Q: The target is a putative pre-16S rRNA nuclease from bacteria.

Target sequence: MKYLSIDYGAKRVGLAVSDPLGAMAFPLGTIHRTTRDALFAELLRIITKENIEAVVVGLPLSHDTGPNQVQGEQEQLIVRQVKNFAASLGRRIDLPIHLVDEYLTTQEAVARLRESGVSGKRISQVKDAHAAVCILESFLASQKP

Starting minibinder: SEEEEEEEIEKLIEKFARGLSKGYPKEVRKALLDFLKKHFKNLDPDLFEVLKLSVKRFVKREKKKQ

Folding the sequences together gives this model.
């Protein structure tokens, strides 16, 4: 199954795609946001061009909140915005959409770029696509028996 | 150089497709090769090191399963 993963952000949207067997994740690129309609138009174009069969969306949850702890207002707003984005995408496509906790994947993405020797300037340019790779890698690992 | 980079990529593509297609029909290996060649050809050069890192991690994970 070929997956598209999305790291949804206010200014930029990071993208990654799986191989046709759903074994690993590859960086696809970054959408620089302009309007809501332009974002969805570009996502639909990519979904068609890449023959995507399911979508994975990163959800920015905090792991420090136990069942008895309350998330901050900014965290709740961002989570709501991502869920609203996923719902809007689901109304536009007839594909499964999965939400995946992205907390550790963002930190890991930056660390891996530094380890590979990517400069700090280039890290800011590619970090969103790599975060989408980490989101998708986490999802694919959860699907394996 | 670009030529050395292309050769490294082709080796990575072949290694990935061979490992992943084990136990599948030969048509599966061809489909993986076609996907990878297309993906690498269209990839933003800034993401190239990210892609190399992803393939290296995959190879490590496959060895660990064996």
């Amino acid at each position: 199954m070929k997956y598209l993963s999305i790291d949804y952000g206010a200014k930029r949207v990071g993208l990654a795609v799986s191989d046709p067997l759903g074994a690993m994740a590859f960086p696809l690129g970054t959408i620089h946001r302009t309007t809501r309609d332009a974002l969805f138009a570009e996502l639909l174009r990519i979904i068609t061009k890449e023959n995507i069969e399911a979508v994975v969306v990163g959800l920015p949850l905090s792991h420090d909140t136990g069942p008895n702890q309350v998330q901050g207002e900014q965290e709740q707003l961002i989570v709501r915005q991502v869920k609203n984005f996923a719902a809007s995408l689901g109304r536009r496509i007839d594909l499964p959409i999965h939400l995946v906790d992205e907390y550790l994947t963002t930190q890991e993405a930056v660390a891996r770029l530094r380890e590979s020797g990517v400069s700090g300037k280039r890290i800011s340019q590619v970090k969103d696509a790599h975060a989408a790779v980490c989101i998708l890698e986490s999802f694919l690992a959860s699907q394996k028996p | 150089s670009e030529e050395e980079e292309e050769e490294e990529i082709e080796k990575l593509i072949e290694k990935f497709a061979r490992g992943l297609s084990k136990g599948y029909p030969k048509e599966v290996r061809k489909a993986l090769l076609d996907f990878l060649k297309k993906h690498f050809k269209n990839l933003d050069p800034d993401l190239f090191e990210v892609l190399k890192l992803s393939v290296k991690r995959f190879v490590k994970r496959e060895k660990k399963k064996q």

A: Every structure here is computed, and each change in binding is a prediction rather than a measurement.

Q: The first round is F35V+K65E, in the binder's second and third helices. What happens?

A: Computed binding goes down. Valine replaces an aromatic ring with a small branched group, and glutamate reverses a charge near the C-terminus. Neither the starting design nor this variant has a reliable placement on the target, so contacts cannot explain the drop. The start remains the working design, the one each new variant is built on and compared with.

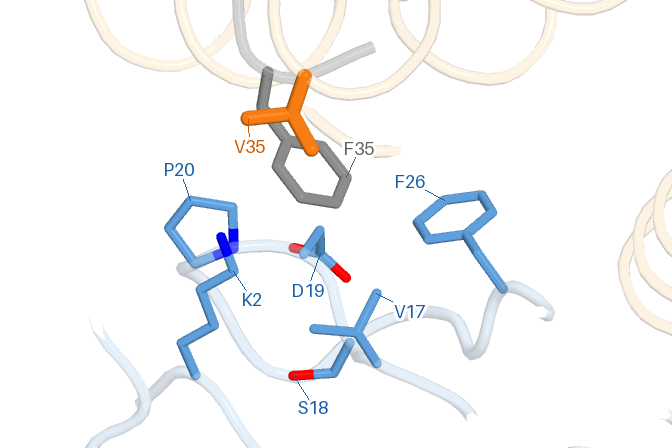
F35V near target Lys2, Asp19 and Phe26, with the old side chain in gray, the new one in orange and target residues in blue. In every panel, a dashed line is a polar contact in that particular model; some don't hold up in repeat predictions, and the text doesn't count them.

Q: What about S54N, in the third helix?

A: Predicted binding is about the same. A small hydroxyl side chain becomes a larger polar amide, and the binder's position stays uncertain. Ser54 remains.

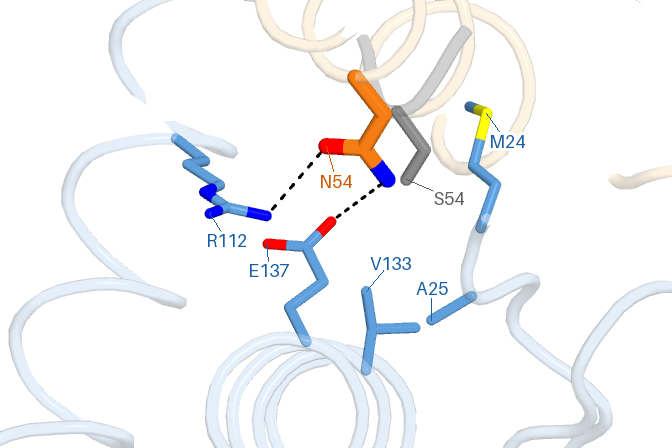
S54N with target Met24, Ala25, Val133 and Glu137.

Q: And L32M, in the second helix?

A: It is predicted to be harmless, though it brings no gain and is not kept. Methionine is a more flexible hydrophobic residue of similar size, and neither version has contacts that can be trusted.

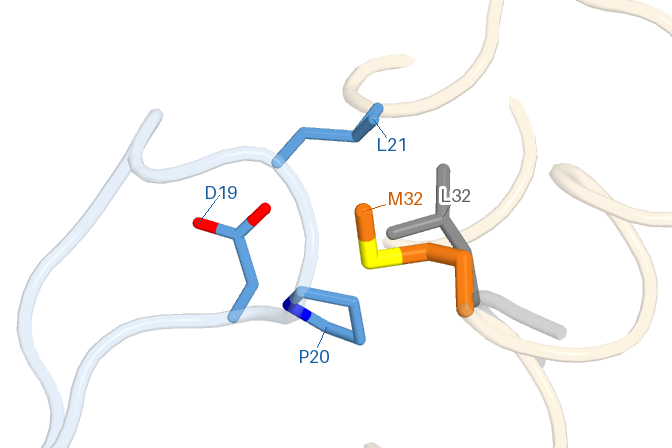
L32M with target Asp19, Pro20 and Leu21.

Q: How does L36R+L51Y fare?

A: No real change in affinity is expected. A second-helix leucine becomes positively charged and a third-helix leucine becomes aromatic, but the binder still finds no definite site. Both leucines stay.

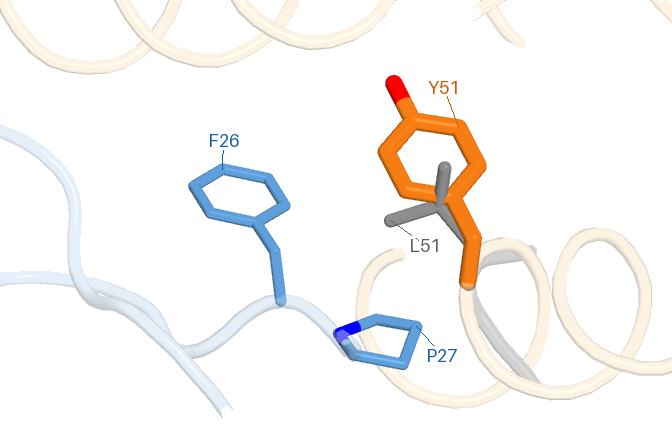
L51Y with target Phe26 and Pro27.

Q: What does F35R do?

A: This variant is predicted to bind more weakly and is set aside. With no dependable pose, the reason is open. As this substitution comes alone, it suggests that a long, charged side chain suits binder position 35 less well than an aromatic ring.

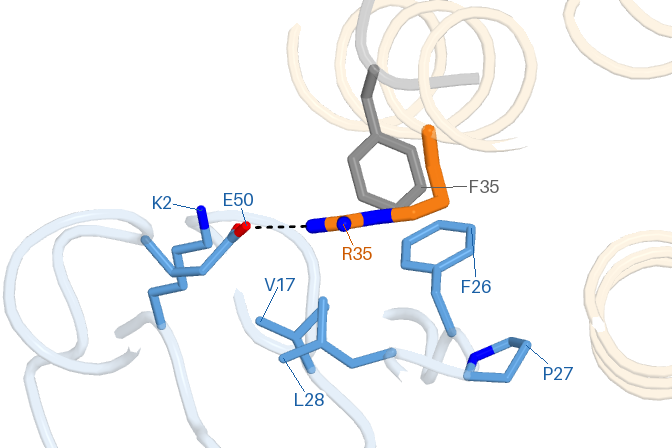
F35R near target Phe26, Pro27 and Glu50, with the old binder laid onto the new pose.

Q: Next is L32Y+R61K, in the second and third helices.

A: That is a predicted loss, and the pair is dropped. Tyrosine adds bulk and a hydroxyl, while lysine keeps arginine's charge. The docking remains unresolved, and the effect cannot be assigned to either one.

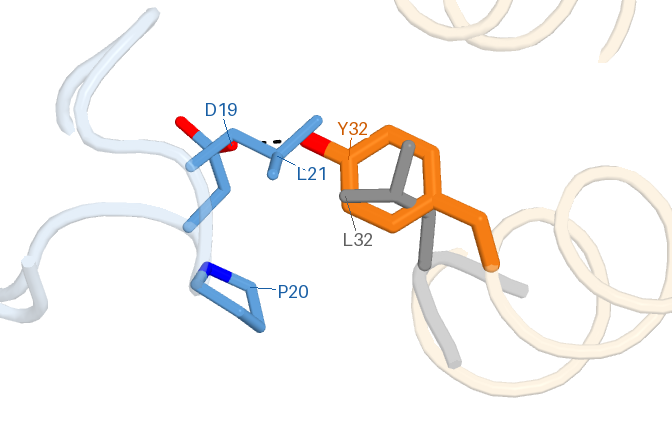
L32Y with target Asp19, Pro20 and Leu21.

Q: What comes of F35Y+L53Y?

A: Together they are expected to reduce affinity, so the working design is unchanged. Position 35 gains only a hydroxyl, whereas position 53, in the third helix, gains a whole ring. No credible interface shows which matters.

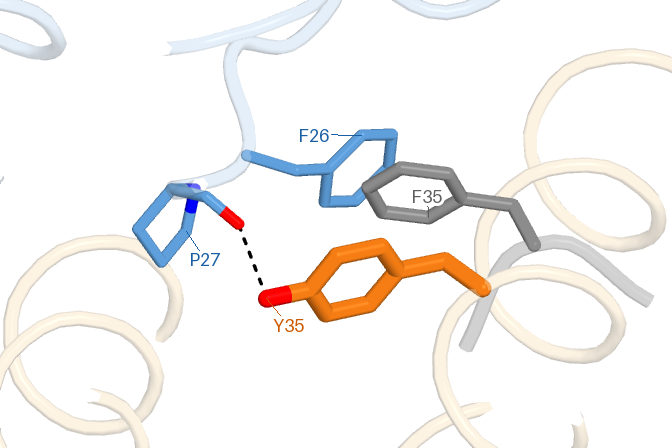
F35Y near target Phe26 and Pro27, with the old binder laid onto the new pose.

Q: And L32F+L36E, about a turn apart in the second helix?

A: Computed binding holds roughly level. One leucine becomes aromatic and the other acidic, without giving the binder a settled position. Neither is carried forward.

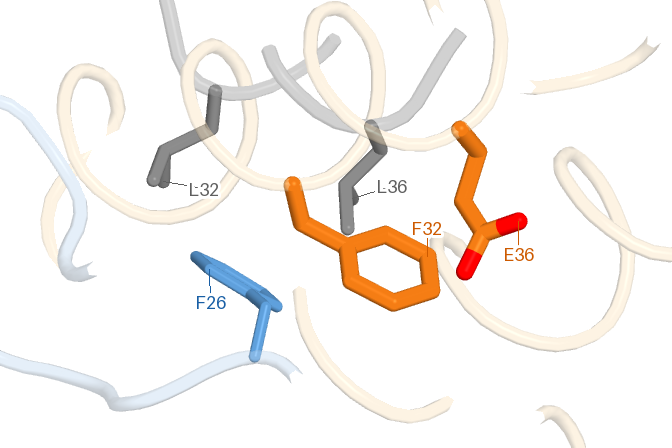
L32F+L36E near target Phe26, with the old binder laid onto the new pose.

Q: What about F58Y, in the third helix?

A: The prediction is neutral, and Phe58 stays. The added hydroxyl could form a hydrogen bond, but the placement is too uncertain to identify a partner.

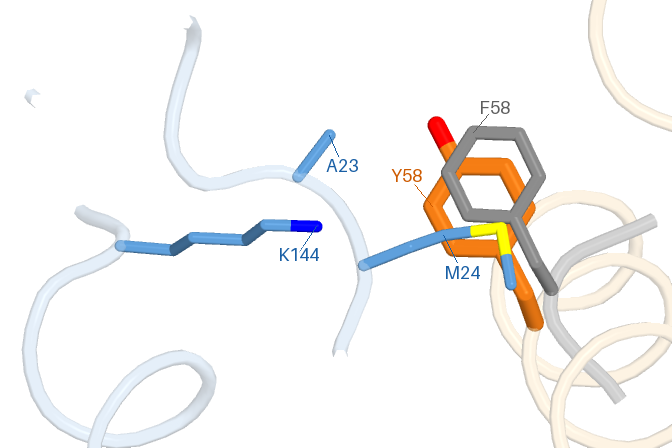
F58Y with target Ala23, Met24 and Lys144.

Q: How does L32G+F58L turn out?

A: The pair is predicted to be harmful and is discarded. Both substitutions remove hydrophobic surface, and glycine tends to loosen helices. Either could contribute, though there is no reliable pose to check this against.

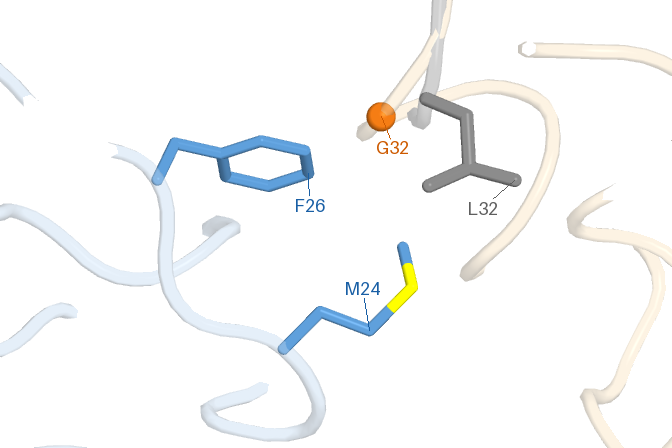
L32G near target Met24 and Phe26, with the old binder laid onto the new pose.

Q: What is the effect of L47P, early in the third helix?

A: Computed binding falls, so Leu47 is retained. Proline has less reach than leucine and restricts the backbone, which may disturb the helix or its packing. The interface is still too ill-defined to say.

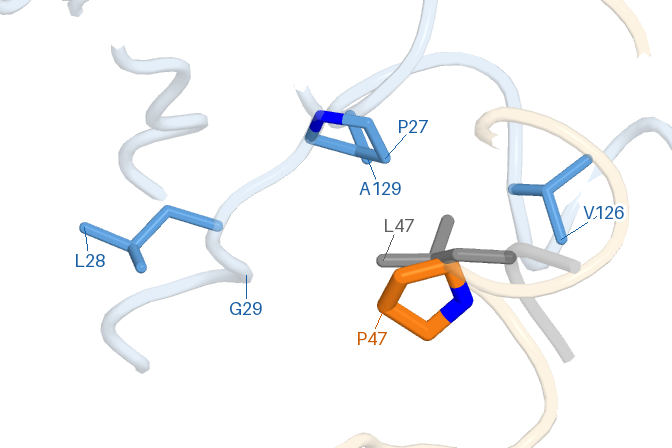
L47P with target Pro27, Val126 and Ala129.

Q: And F35Y+S54A?

A: This design is predicted to bind more tightly, and it becomes the working design. The binder now has a credible pose. Its Tyr35 rests against target Phe26 and Pro27 and hydrogen-bonds to the backbone of Pro27, while its Ala54 only grazes target Met24, Ala25, Val133 and Glu137.

Tyrosine can both pack and hydrogen-bond, and alanine favors a helix and may suit that largely nonpolar spot better than serine. Neither is tested alone, and F35Y gives a predicted loss when paired with L53Y, so the credit belongs to the pair.

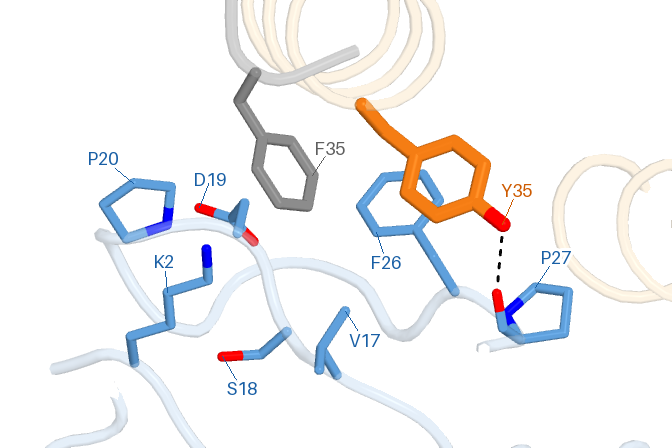
F35Y with target Lys2, Asp19, Phe26 and Pro27.

Q: What does L51Q+R61E do to the third helix's interactions?

A: It brings a predicted loss and is not kept. In the working design, binder Leu51 lies against target Phe26 and Pro27, and binder Arg61 brushes target Glu137. With the substitutions, the pose becomes uncertain again. Glutamine is probably a poor match for those nonpolar rings, and glutamate may repel Glu137, but the two effects cannot be separated.

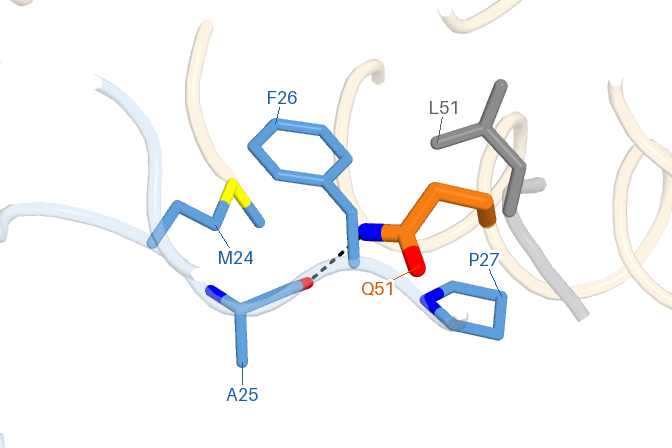
L51Q with target Met24, Ala25, Phe26 and Pro27.

Q: What about H39F, in the second helix?

A: Computed binding goes up sharply, and Phe39 joins the working design. Binder His39 hydrogen-bonds to target Glu50; phenylalanine gives that up and packs against target Phe26 and Pro27.

Other contacts shift too. Binder Leu32 now meets target Leu21 and Ala23, and binder Tyr35 meets target Asp19, while binder Asp46 leaves target Arg122 and Val126. The likely lesson is that covering this hydrophobic patch, and the reseating that comes with it, is worth much more than the hydrogen bond.

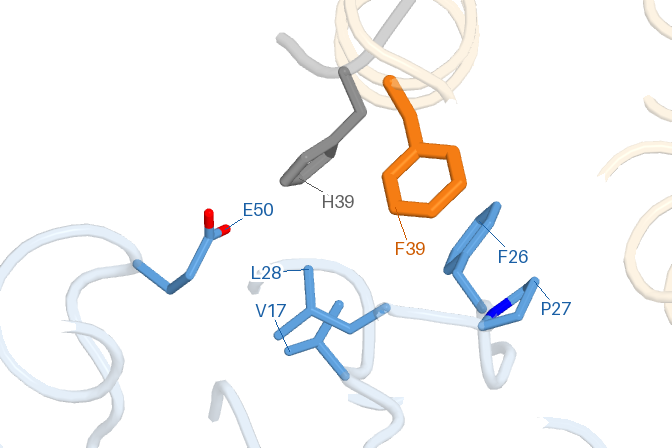
H39F with target Phe26, Pro27 and Glu50.

Q: And L36I, in the same helix?

A: Predicted affinity hardly moves, so Leu36 stays. Both isomers sit against target Phe26, which suggests that the branching of this binder side chain matters little.

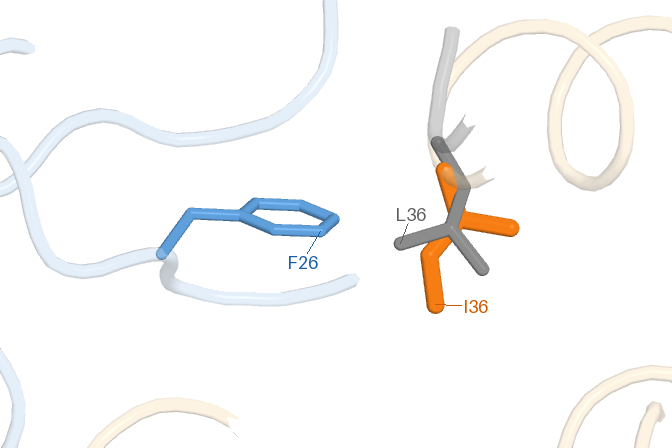
L36I with target Phe26.

Q: How does A31K+N42R fare, both in the second helix?

A: It is expected to enhance affinity, and both substitutions enter the working design. Binder position 31 has no lasting contact with the target as either alanine or lysine. Asn42 has none either, but Arg42 forms a salt bridge with target Glu50, the residue that lost its partner with H39F.

Arg42 also comes close to the like charge of target Lys2. The salt bridge plausibly outweighs that repulsion, although an indirect contribution from Lys31 cannot be excluded.

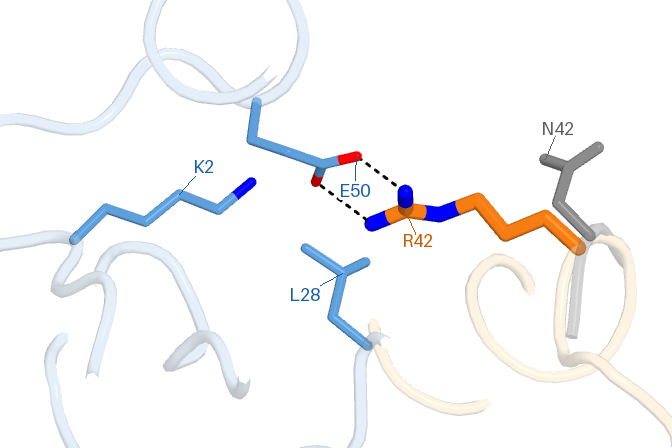
N42R with target Lys2, Leu28 and Glu50.

Q: What happens with L36A+K65Q?

A: Computed binding is essentially unchanged, and the pair is not adopted. Binder Leu36 by now only skims target Phe26, whereas the smaller Ala36 packs against it. Binder Lys65 has no persistent partner, and Gln65 lightly touches target Lys144.

Elsewhere, binder Tyr35 gains packing on target Lys2, binder Phe40 reaches target Phe26, and binder Glu62 forms a salt bridge with target Lys144. Binder Leu51, however, loses its contact with Phe26. These rearrangements appear to balance out.

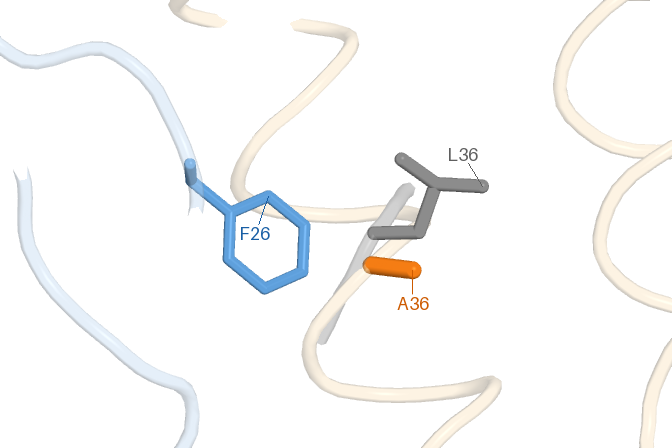
L36A with target Phe26.

Q: Which design comes out best overall?

A: The one carrying A31K+F35Y+H39F+N42R+S54A. It is predicted to bind far more tightly than the start, with a confidently modelled interface.

Final sequence: SEEEEEEEIEKLIEKFARGLSKGYPKEVRKKLLDYLKKFFKRLDPDLFEVLKLAVKRFVKREKKKQ

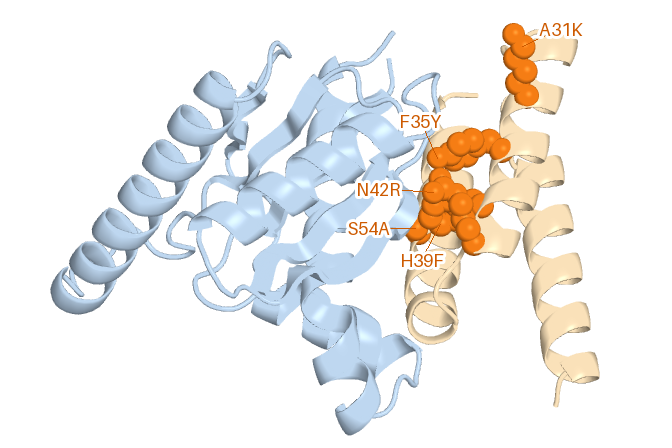
The final complex, with the target in pale blue, the binder in pale orange and the side chains that differ from the start as orange spheres.

Q: What does this target want from a binder?

A: The predictions favor hydrophobic coverage of the target's stretch from Asp19 to Pro27. At its center, binder Phe39 and Leu51 pack on target Phe26 and Pro27, and the aromatic ring at 39 has the clearest support from a single substitution. Binder Tyr35 lies against target Asp19, Pro20 and Phe26, and in this final model its hydrogen bond goes to target Lys2. Binder Val28 and Leu32 cover target Leu21, while binder Phe16, Val55 and Phe58 surround target Met24.

The binder's third helix also offers aliphatic side chains to the target's helices, with Leu47 and Val50 on target Val126 and Leu53 on target Leu113 and Ser116. Around this core, the models favor arginines that reach acidic residues. Binder Arg42 pairs with target Glu50, and binder Arg57 pairs with target Glu137 and hydrogen-bonds to target His130, even though each also sits near a positive charge. A small alanine fits at binder position 54, and position 36 accepts leucine, isoleucine or alanine.

The predictions argue against arginine at binder position 35 and proline at 47. More tentatively, since the evidence comes from paired substitutions, they disfavor shrinking the hydrophobic residues at 32, 35 and 58, putting a polar residue at 51, or placing an acid at 61 near target Glu137.